The binder covers a largely hydrophobic surface of sulfurtransferase complex subunit TusC from an unclassified Pseudohongiella, where one face of a helix lies beside beta strands. The sequence used may be a single domain of the protein.

Target sequence: MSKTRTITLLIKQAPYGSSKAKAALDMALSAAVFEQNVQLIFMSDGVFQLLPDQQPAGILAKNTSAALTALPLYGIESVYVDADSLQQRNLSLDGLAIDVESVSTEQLATLIHESDVLVTL

Starting design, a 92-residue minibinder: SSLLEEIVDLAEEIIEIFPDANDPDNPEEPLQLPDPSDLDGEAELKFLKAMGEGIKKITKILKAKSKLSEEEKEEVKDKLVEILILGLIILS

A model of the two together, with the target as the first chain:
Amino acid sequence: MSKTRTITLLIKQAPYGSSKAKAALDMALSAAVFEQNVQLIFMSDGVFQLLPDQQPAGILAKNTSAALTALPLYGIESVYVDADSLQQRNLSLDGLAIDVESVSTEQLATLIHESDVLVTL
Amino acid sequence: SSLLEEIVDLAEEIIEIFPDANDPDNPEEPLQLPDPSDLDGEAELKFLKAMGEGIKKITKILKAKSKLSEEEKEEVKDKLVEILILGLIILS
Repeated sequence: MSKTRTITLLIKQAPYGSSKAKAALDMALSAAVFEQNVQLIFMSDGVFQLLPDQQPAGILAKNTSAALTALPLYGIESVYVDADSLQQRNLSLDGLAIDVESVSTEQLATLIHESDVLVTL
Repeated sequence: SSLLEEIVDLAEEIIEIFPDANDPDNPEEPLQLPDPSDLDGEAELKFLKAMGEGIKKITKILKAKSKLSEEEKEEVKDKLVEILILGLIILS
């Protein structure tokens, strides 16, 4: 690769069967296959995508948690969650279905600022 | 949009690097990538999904034993990355 870009997906929406979100994730996974630096940041209602599938809504839920557990296979290790978004929703890091790094508002701003491409989902 | 036109131009450039390549999933057929003119004026989403599938086919070709030079492989990879970034921007 002549150039590596940092591509940040800022995931703000709950998992509502959005075909756009699935298509965007697929393209991001492909970019990671081509050795781009892909970062996922869950914030706002997007943090609900990190919950286990066994919740009552999980009977109707999309199977997004399976896709999230596959991220290391694509070489994606930069997966973050906004600490304020968890706190405001009374969620804890321990209650999430996958391992993610909790980030402060200042750390979040730094991650966004240093990205070459920012995509909001 | 102009972003869609840029994607199409990049896809055409990739295909020119692979003259006479066949579809790895249907080896009796030539490799083809989607063209917005083939749609009934349909949404960008359908086109981008089809492009994503085409990129997966190109990935299989690049992994297979091929006659492409390392320089040609790098050129294809660079163009694919640009297509993916443009697609992400459209989908955001």

The binder's third helix supplies most of the contacts, along the target's helix from Lys20 to Phe34 and the strand residues Arg5, Ile7, Val117 and Val119. Its second helix supplies the rest. All structures and binding outcomes here are computed predictions, not measurements. Each candidate is built from and compared with the parent, the best design up to that point.

## Candidate 1: L80E and L91S

Together, L80E and L91S are computed to be strongly unfavorable. In the parent, the binder's Leu80 rests on the target's Phe34, while Leu91 covers the target's Lys20, Ala23 and Ala24. The candidate yields no reliable bound structure. Making two nonpolar contacts polar is a plausible cause, though this pair cannot apportion the loss.

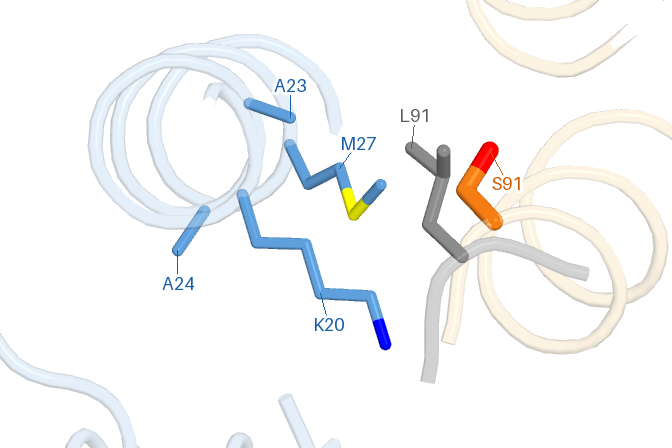
L91S beside the target's Lys20, Ala23, Ala24 and Met27, with the old side chain gray, the new one orange and target residues blue. Each close-up shows one of several predicted models, with close polar atoms joined by dashes; the description keeps to bonds found in a majority of the models.

## Candidate 2: L62A and V81I

With L62A and V81I, the design is expected to be a weaker binder. Shortening the binder's Leu62 removes a faint contact with the target's Phe34, and the larger Ile81 meets the same target residues as valine, Phe34 and Gln36. New contacts elsewhere, including a salt bridge from the binder's Lys77 to the target's Glu35, evidently do not compensate. Either substitution could be responsible.

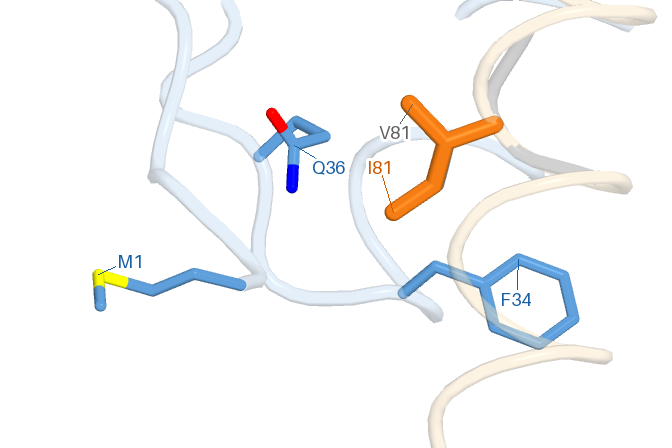
V81I with the target's Met1, Phe34 and Gln36.

## Candidate 3: I89L

I89L leaves predicted binding essentially unchanged. The binder's Ile89 has no consistent partner, and leucine only grazes the target's Val117 and Leu118. The binder's Ser92 gains a hydrogen bond to the backbone of the target's Thr120, without evident benefit. Position 89 appears peripheral, and the parent stays.

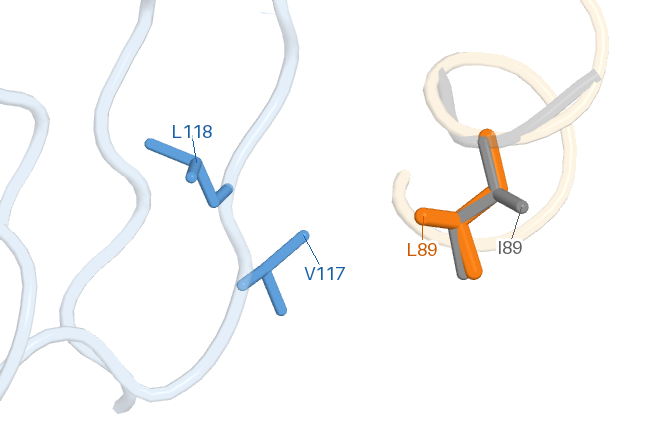
I89L next to the target's Val117 and Leu118.

## Candidate 4: L80F

The calculation strongly disfavors L80F. The binder's new phenylalanine lies against the target's Phe34 just as leucine does, and the Lys77 salt bridge to the target's Glu35 appears again. These contacts do not explain the loss. A rigid ring may fit this space less well than a branched aliphatic chain.

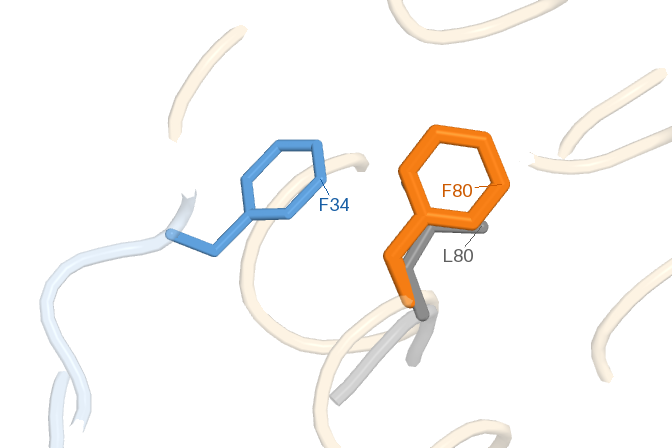
L80F against the target's Phe34.

## Candidate 5: E74R and V81D

The combination of E74R and V81D is expected to be a much weaker binder. The parent's Glu74 touches the target's Met1 and hydrogen bonds to the backbone of Ser2, while its Val81 sits against the target's Phe34 and Gln36. No dependable complex is predicted for the candidate. Burying aspartate beside an aromatic ring is likely costly, but the charge reversal at 74 may also contribute.

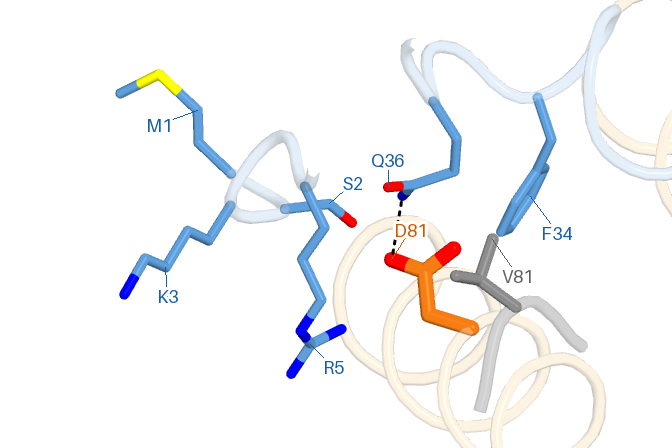
V81D among target residues including Arg5, Phe34 and Gln36.

## Candidate 6: L48Q

L48Q is computed to be highly unfavorable. Leu48, on the binder's second helix, covers the target's Met27, whereas glutamine touches Ala23 instead. The binder's Met51 takes up contact with Met27, and its Leu45 loses the target's Lys20. A polar amide seems a poor replacement for leucine against this nonpolar stretch of helix.

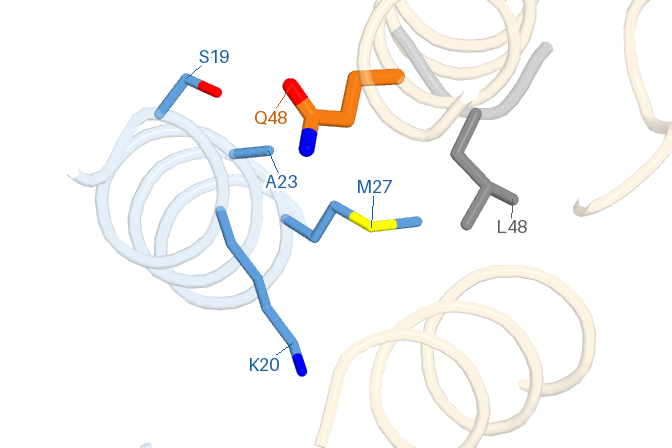
L48Q near the target's Ser19, Lys20, Ala23 and Met27.

## Candidate 7: L62F

L62F is disfavored by the calculation. Phenylalanine turns the binder's marginal contact with the target's Phe34 into a full one, and the binder's Lys77 again pairs with the target's Glu35. Added contact alone therefore does not account for the outcome. One possibility is that the ring disturbs the packing of the binder's own helices.

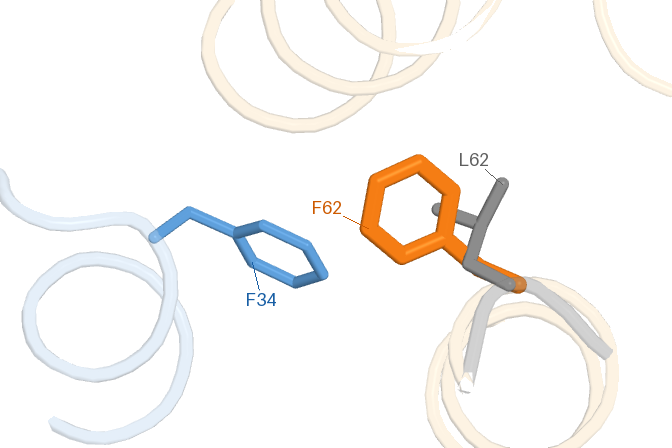
L62F beside the target's Phe34.

## Candidate 8: L88M

L88M is computed to be favorable. The binder's Leu88 sits between the target's helix and strands, touching Ala24, Met27 and Val119. Methionine keeps these partners and also reaches the target's Ile7 and Ala28. Its longer, unbranched side chain probably fills this hydrophobic recess more completely. This candidate becomes the parent.

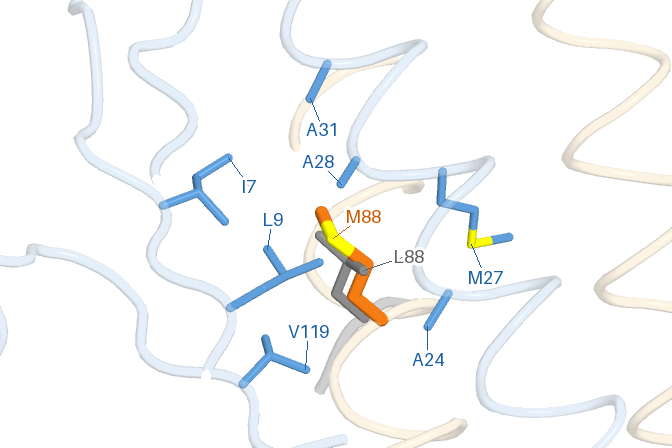
L88M surrounded by target residues including Ile7, Ala24, Met27, Ala28 and Val119.

## Candidate 9: L45K and E82F

Introducing L45K and E82F gives what is expected to be a far weaker binder. The binder loses both Leu45's contact with the target's Lys20 and Glu82's salt bridge to the target's Arg5, and neither replacement finds a stable partner. The binder's Ile85 also loses touch with Arg5. Repulsion between the lysines and loss of the charge pair are both plausible causes. The parent, carrying only L88M, is kept.

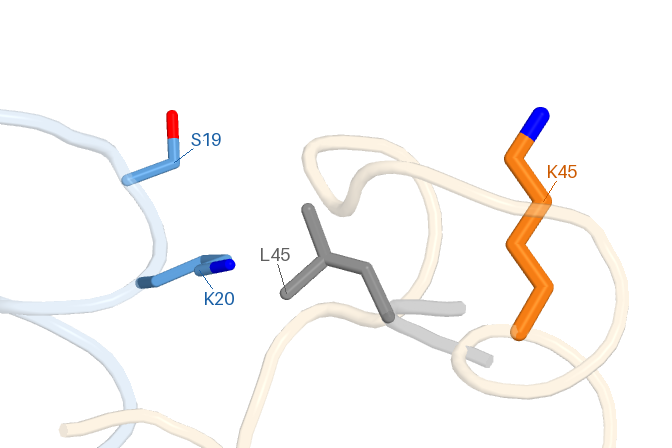
L45K near the target's Ser19 and Lys20.

## Candidate 10: T59R and S92Q

The calculation favors T59R with S92Q. The binder's Arg59 keeps threonine's contact with the target's Phe34 and extends to Val33, while its Ile55 also comes against Phe34. At the binder's C-terminus, Ser92 only brushes the target's last strand, but Gln92 rests on Val119 and hydrogen bonds to the backbone of Thr120. Longer side chains may secure both ends of the interface, although their separate effects are unknown. Both substitutions join L88M in the new parent.

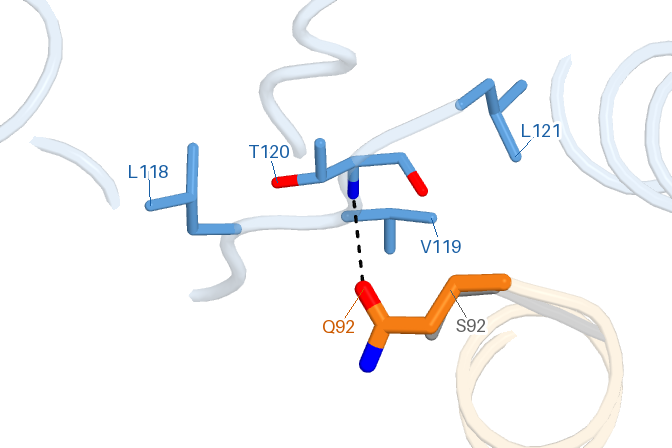
S92Q along the target's Leu118, Val119, Thr120 and Leu121.

## Candidate 11: L80E

On its own, L80E is strongly disfavored by the calculation. Glutamate still touches the target's Phe34, but other binder contacts lapse: Ile55 with that ring, Arg59 with the target's Val33, and Leu45 with the target's Lys20. A carboxylate probably disrupts the nonpolar cluster around Phe34. This substitution could be enough to explain candidate 1, leaving the effect of L91S unknown.

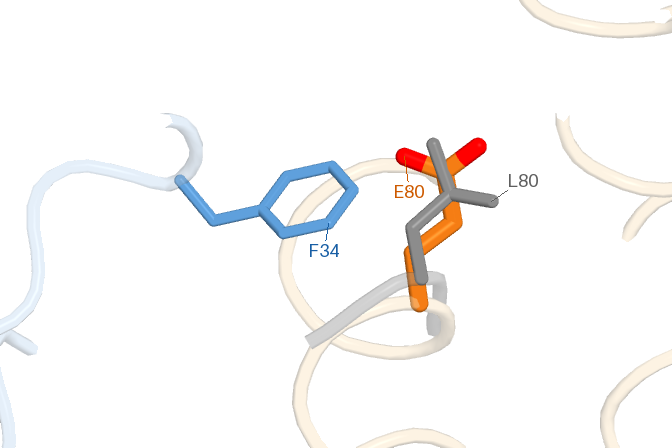
L80E against the target's Phe34.

## Candidate 12: E74A and L91F

E74A plus L91F is computed to be very unfavorable. The binder's Ala74 stays near the target's N-terminus but cannot make glutamate's hydrogen bond to Ser2. Its Phe91 keeps the target's Lys20 and Ala23 while trading Ala24 for Met27. Meanwhile the binder's Leu45, Lys77 and Leu84 lose the target's Lys20, Phe34 and Met27, respectively. The bulky ring may shift the binder, though the missing hydrogen bond could matter too.

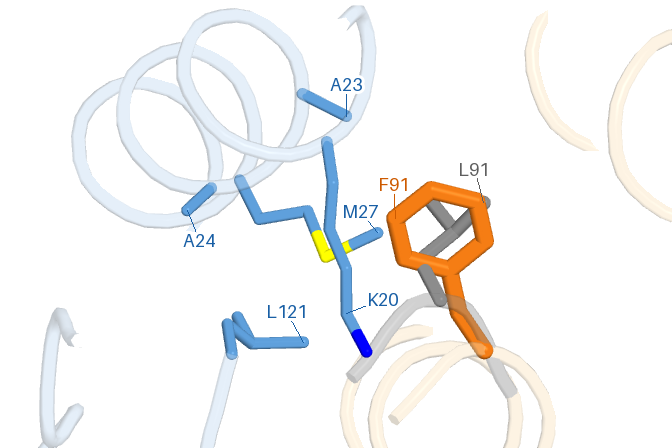
L91F with target residues including Lys20, Ala23, Ala24 and Met27.

## Candidate 13: I85R

A much weaker binder is expected from I85R. The binder's Ile85 lies across the target's strands, against Arg5, Ile7 and Val117, and with arginine there the prediction settles on no credible complex. A long, positively charged side chain would probably be partly buried among nonpolar residues and repelled by Arg5.

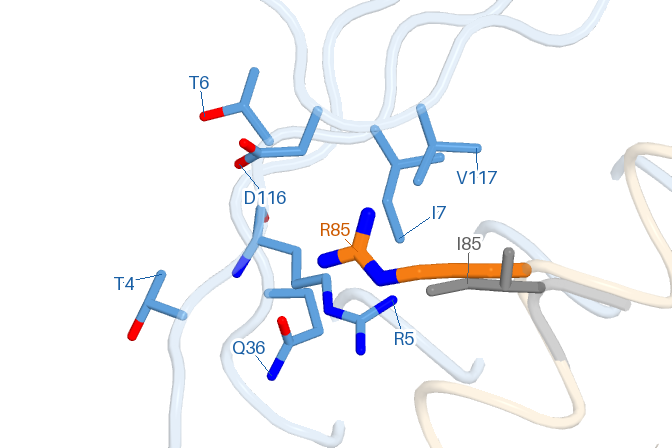
I85R, with the variant laid onto the parent's pose, near target residues including Arg5, Ile7 and Val117.

## Candidate 14: L45H and Q92S

Paired, L45H and Q92S are computed to be unfavorable. The binder's His45 retains leucine's contact with the target's Lys20 and adds a hydrogen bond to Ser19. Returning to serine at 92 gives up the bond to the target's Thr120 backbone and loosens contact with Val119. This fits a useful role for Gln92, but histidine may carry its own cost.

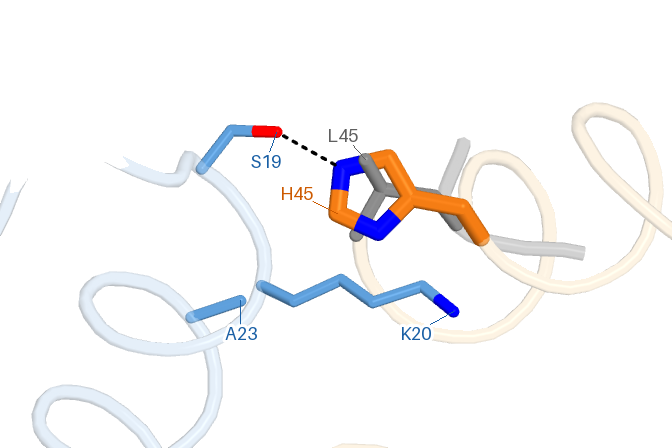
L45H beside the target's Ser19, Lys20 and Ala23.

## Candidate 15: P30K and R59A

The calculation is about indifferent to P30K with R59A. The binder's loop position 30 has no lasting target contact as either proline or lysine. Its Ala59 keeps the target's Phe34 but loses Val33, and its Lys49 gains a hydrogen bond to the target's Ser19. Unless these effects cancel, arginine's reach adds little, hinting that Gln92 matters more in candidate 10. The parent retains Pro30 and Arg59.

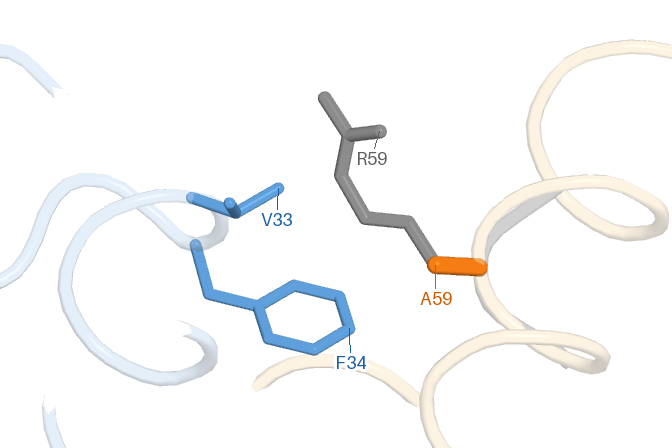
R59A next to the target's Val33 and Phe34.

## Candidate 16: I55S and M88Y

I55S with M88Y is heavily disfavored by the calculation. In the parent, Ile55 leans on the target's Phe34 and Met88 occupies the recess lined by the target's Ile7, Ala24, Met27, Ala28 and Val119. The candidate has no trustworthy bound arrangement. Tyrosine may be too broad and polar for that space, while serine removes nonpolar cover from Phe34; the two effects cannot be separated.

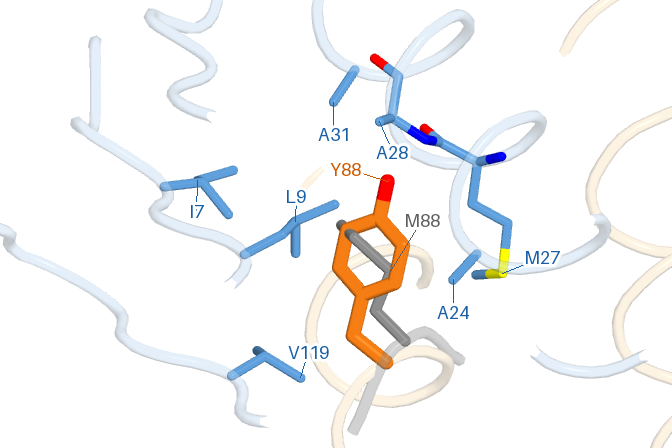
M88Y among target residues including Ile7, Ala24, Met27, Ala28 and Val119.

## What the target wants

The best design overall is candidate 10, carrying T59R, L88M and S92Q. It is expected to be a much stronger binder than the starting design, and its interface is predicted with confidence.

Final sequence: SSLLEEIVDLAEEIIEIFPDANDPDNPEEPLQLPDPSDLDGEAELKFLKAMGEGIKKIRKILKAKSKLSEEEKEEVKDKLVEILILGMIILQ

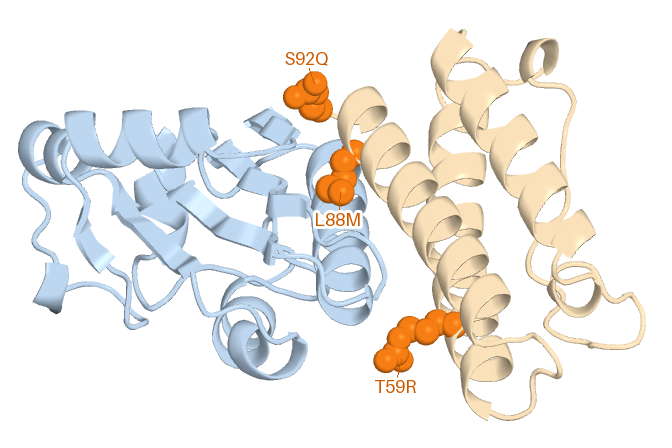
The final complex, with the target pale blue, the binder pale orange and the side chains that differ from the start as orange spheres.

The predictions favor an aliphatic face on the binder's third helix: leucine at 80 and valine at 81 against the target's Phe34, leucine at 84 along its helix, isoleucine at 85 over its strands, and leucine at 91 by its Ala23 and Ala24. Flexible methionine at binder position 88, reaching between helix and strands, is the only gain traced to a single substitution. Support is firmest for this residue, Leu80, Ile85 and the second helix's Leu48, since these are tested alone.

At the binder's edges, the predictions lean toward glutamine at 92 for the target's Thr120 backbone, and toward keeping Leu45, Ile55, Glu74 and Glu82, though all this evidence comes from paired substitutions. Binder positions 30, 59 and 89 appear more tolerant.

The calculation disfavors charge at binder positions 80 and 85, a polar amide at 48, and phenylalanine at 62 or 80. Every candidate that adds a large aromatic ring fares worse, even when it gains contacts, so the predictions point to well-fitted aliphatic side chains rather than extra bulk.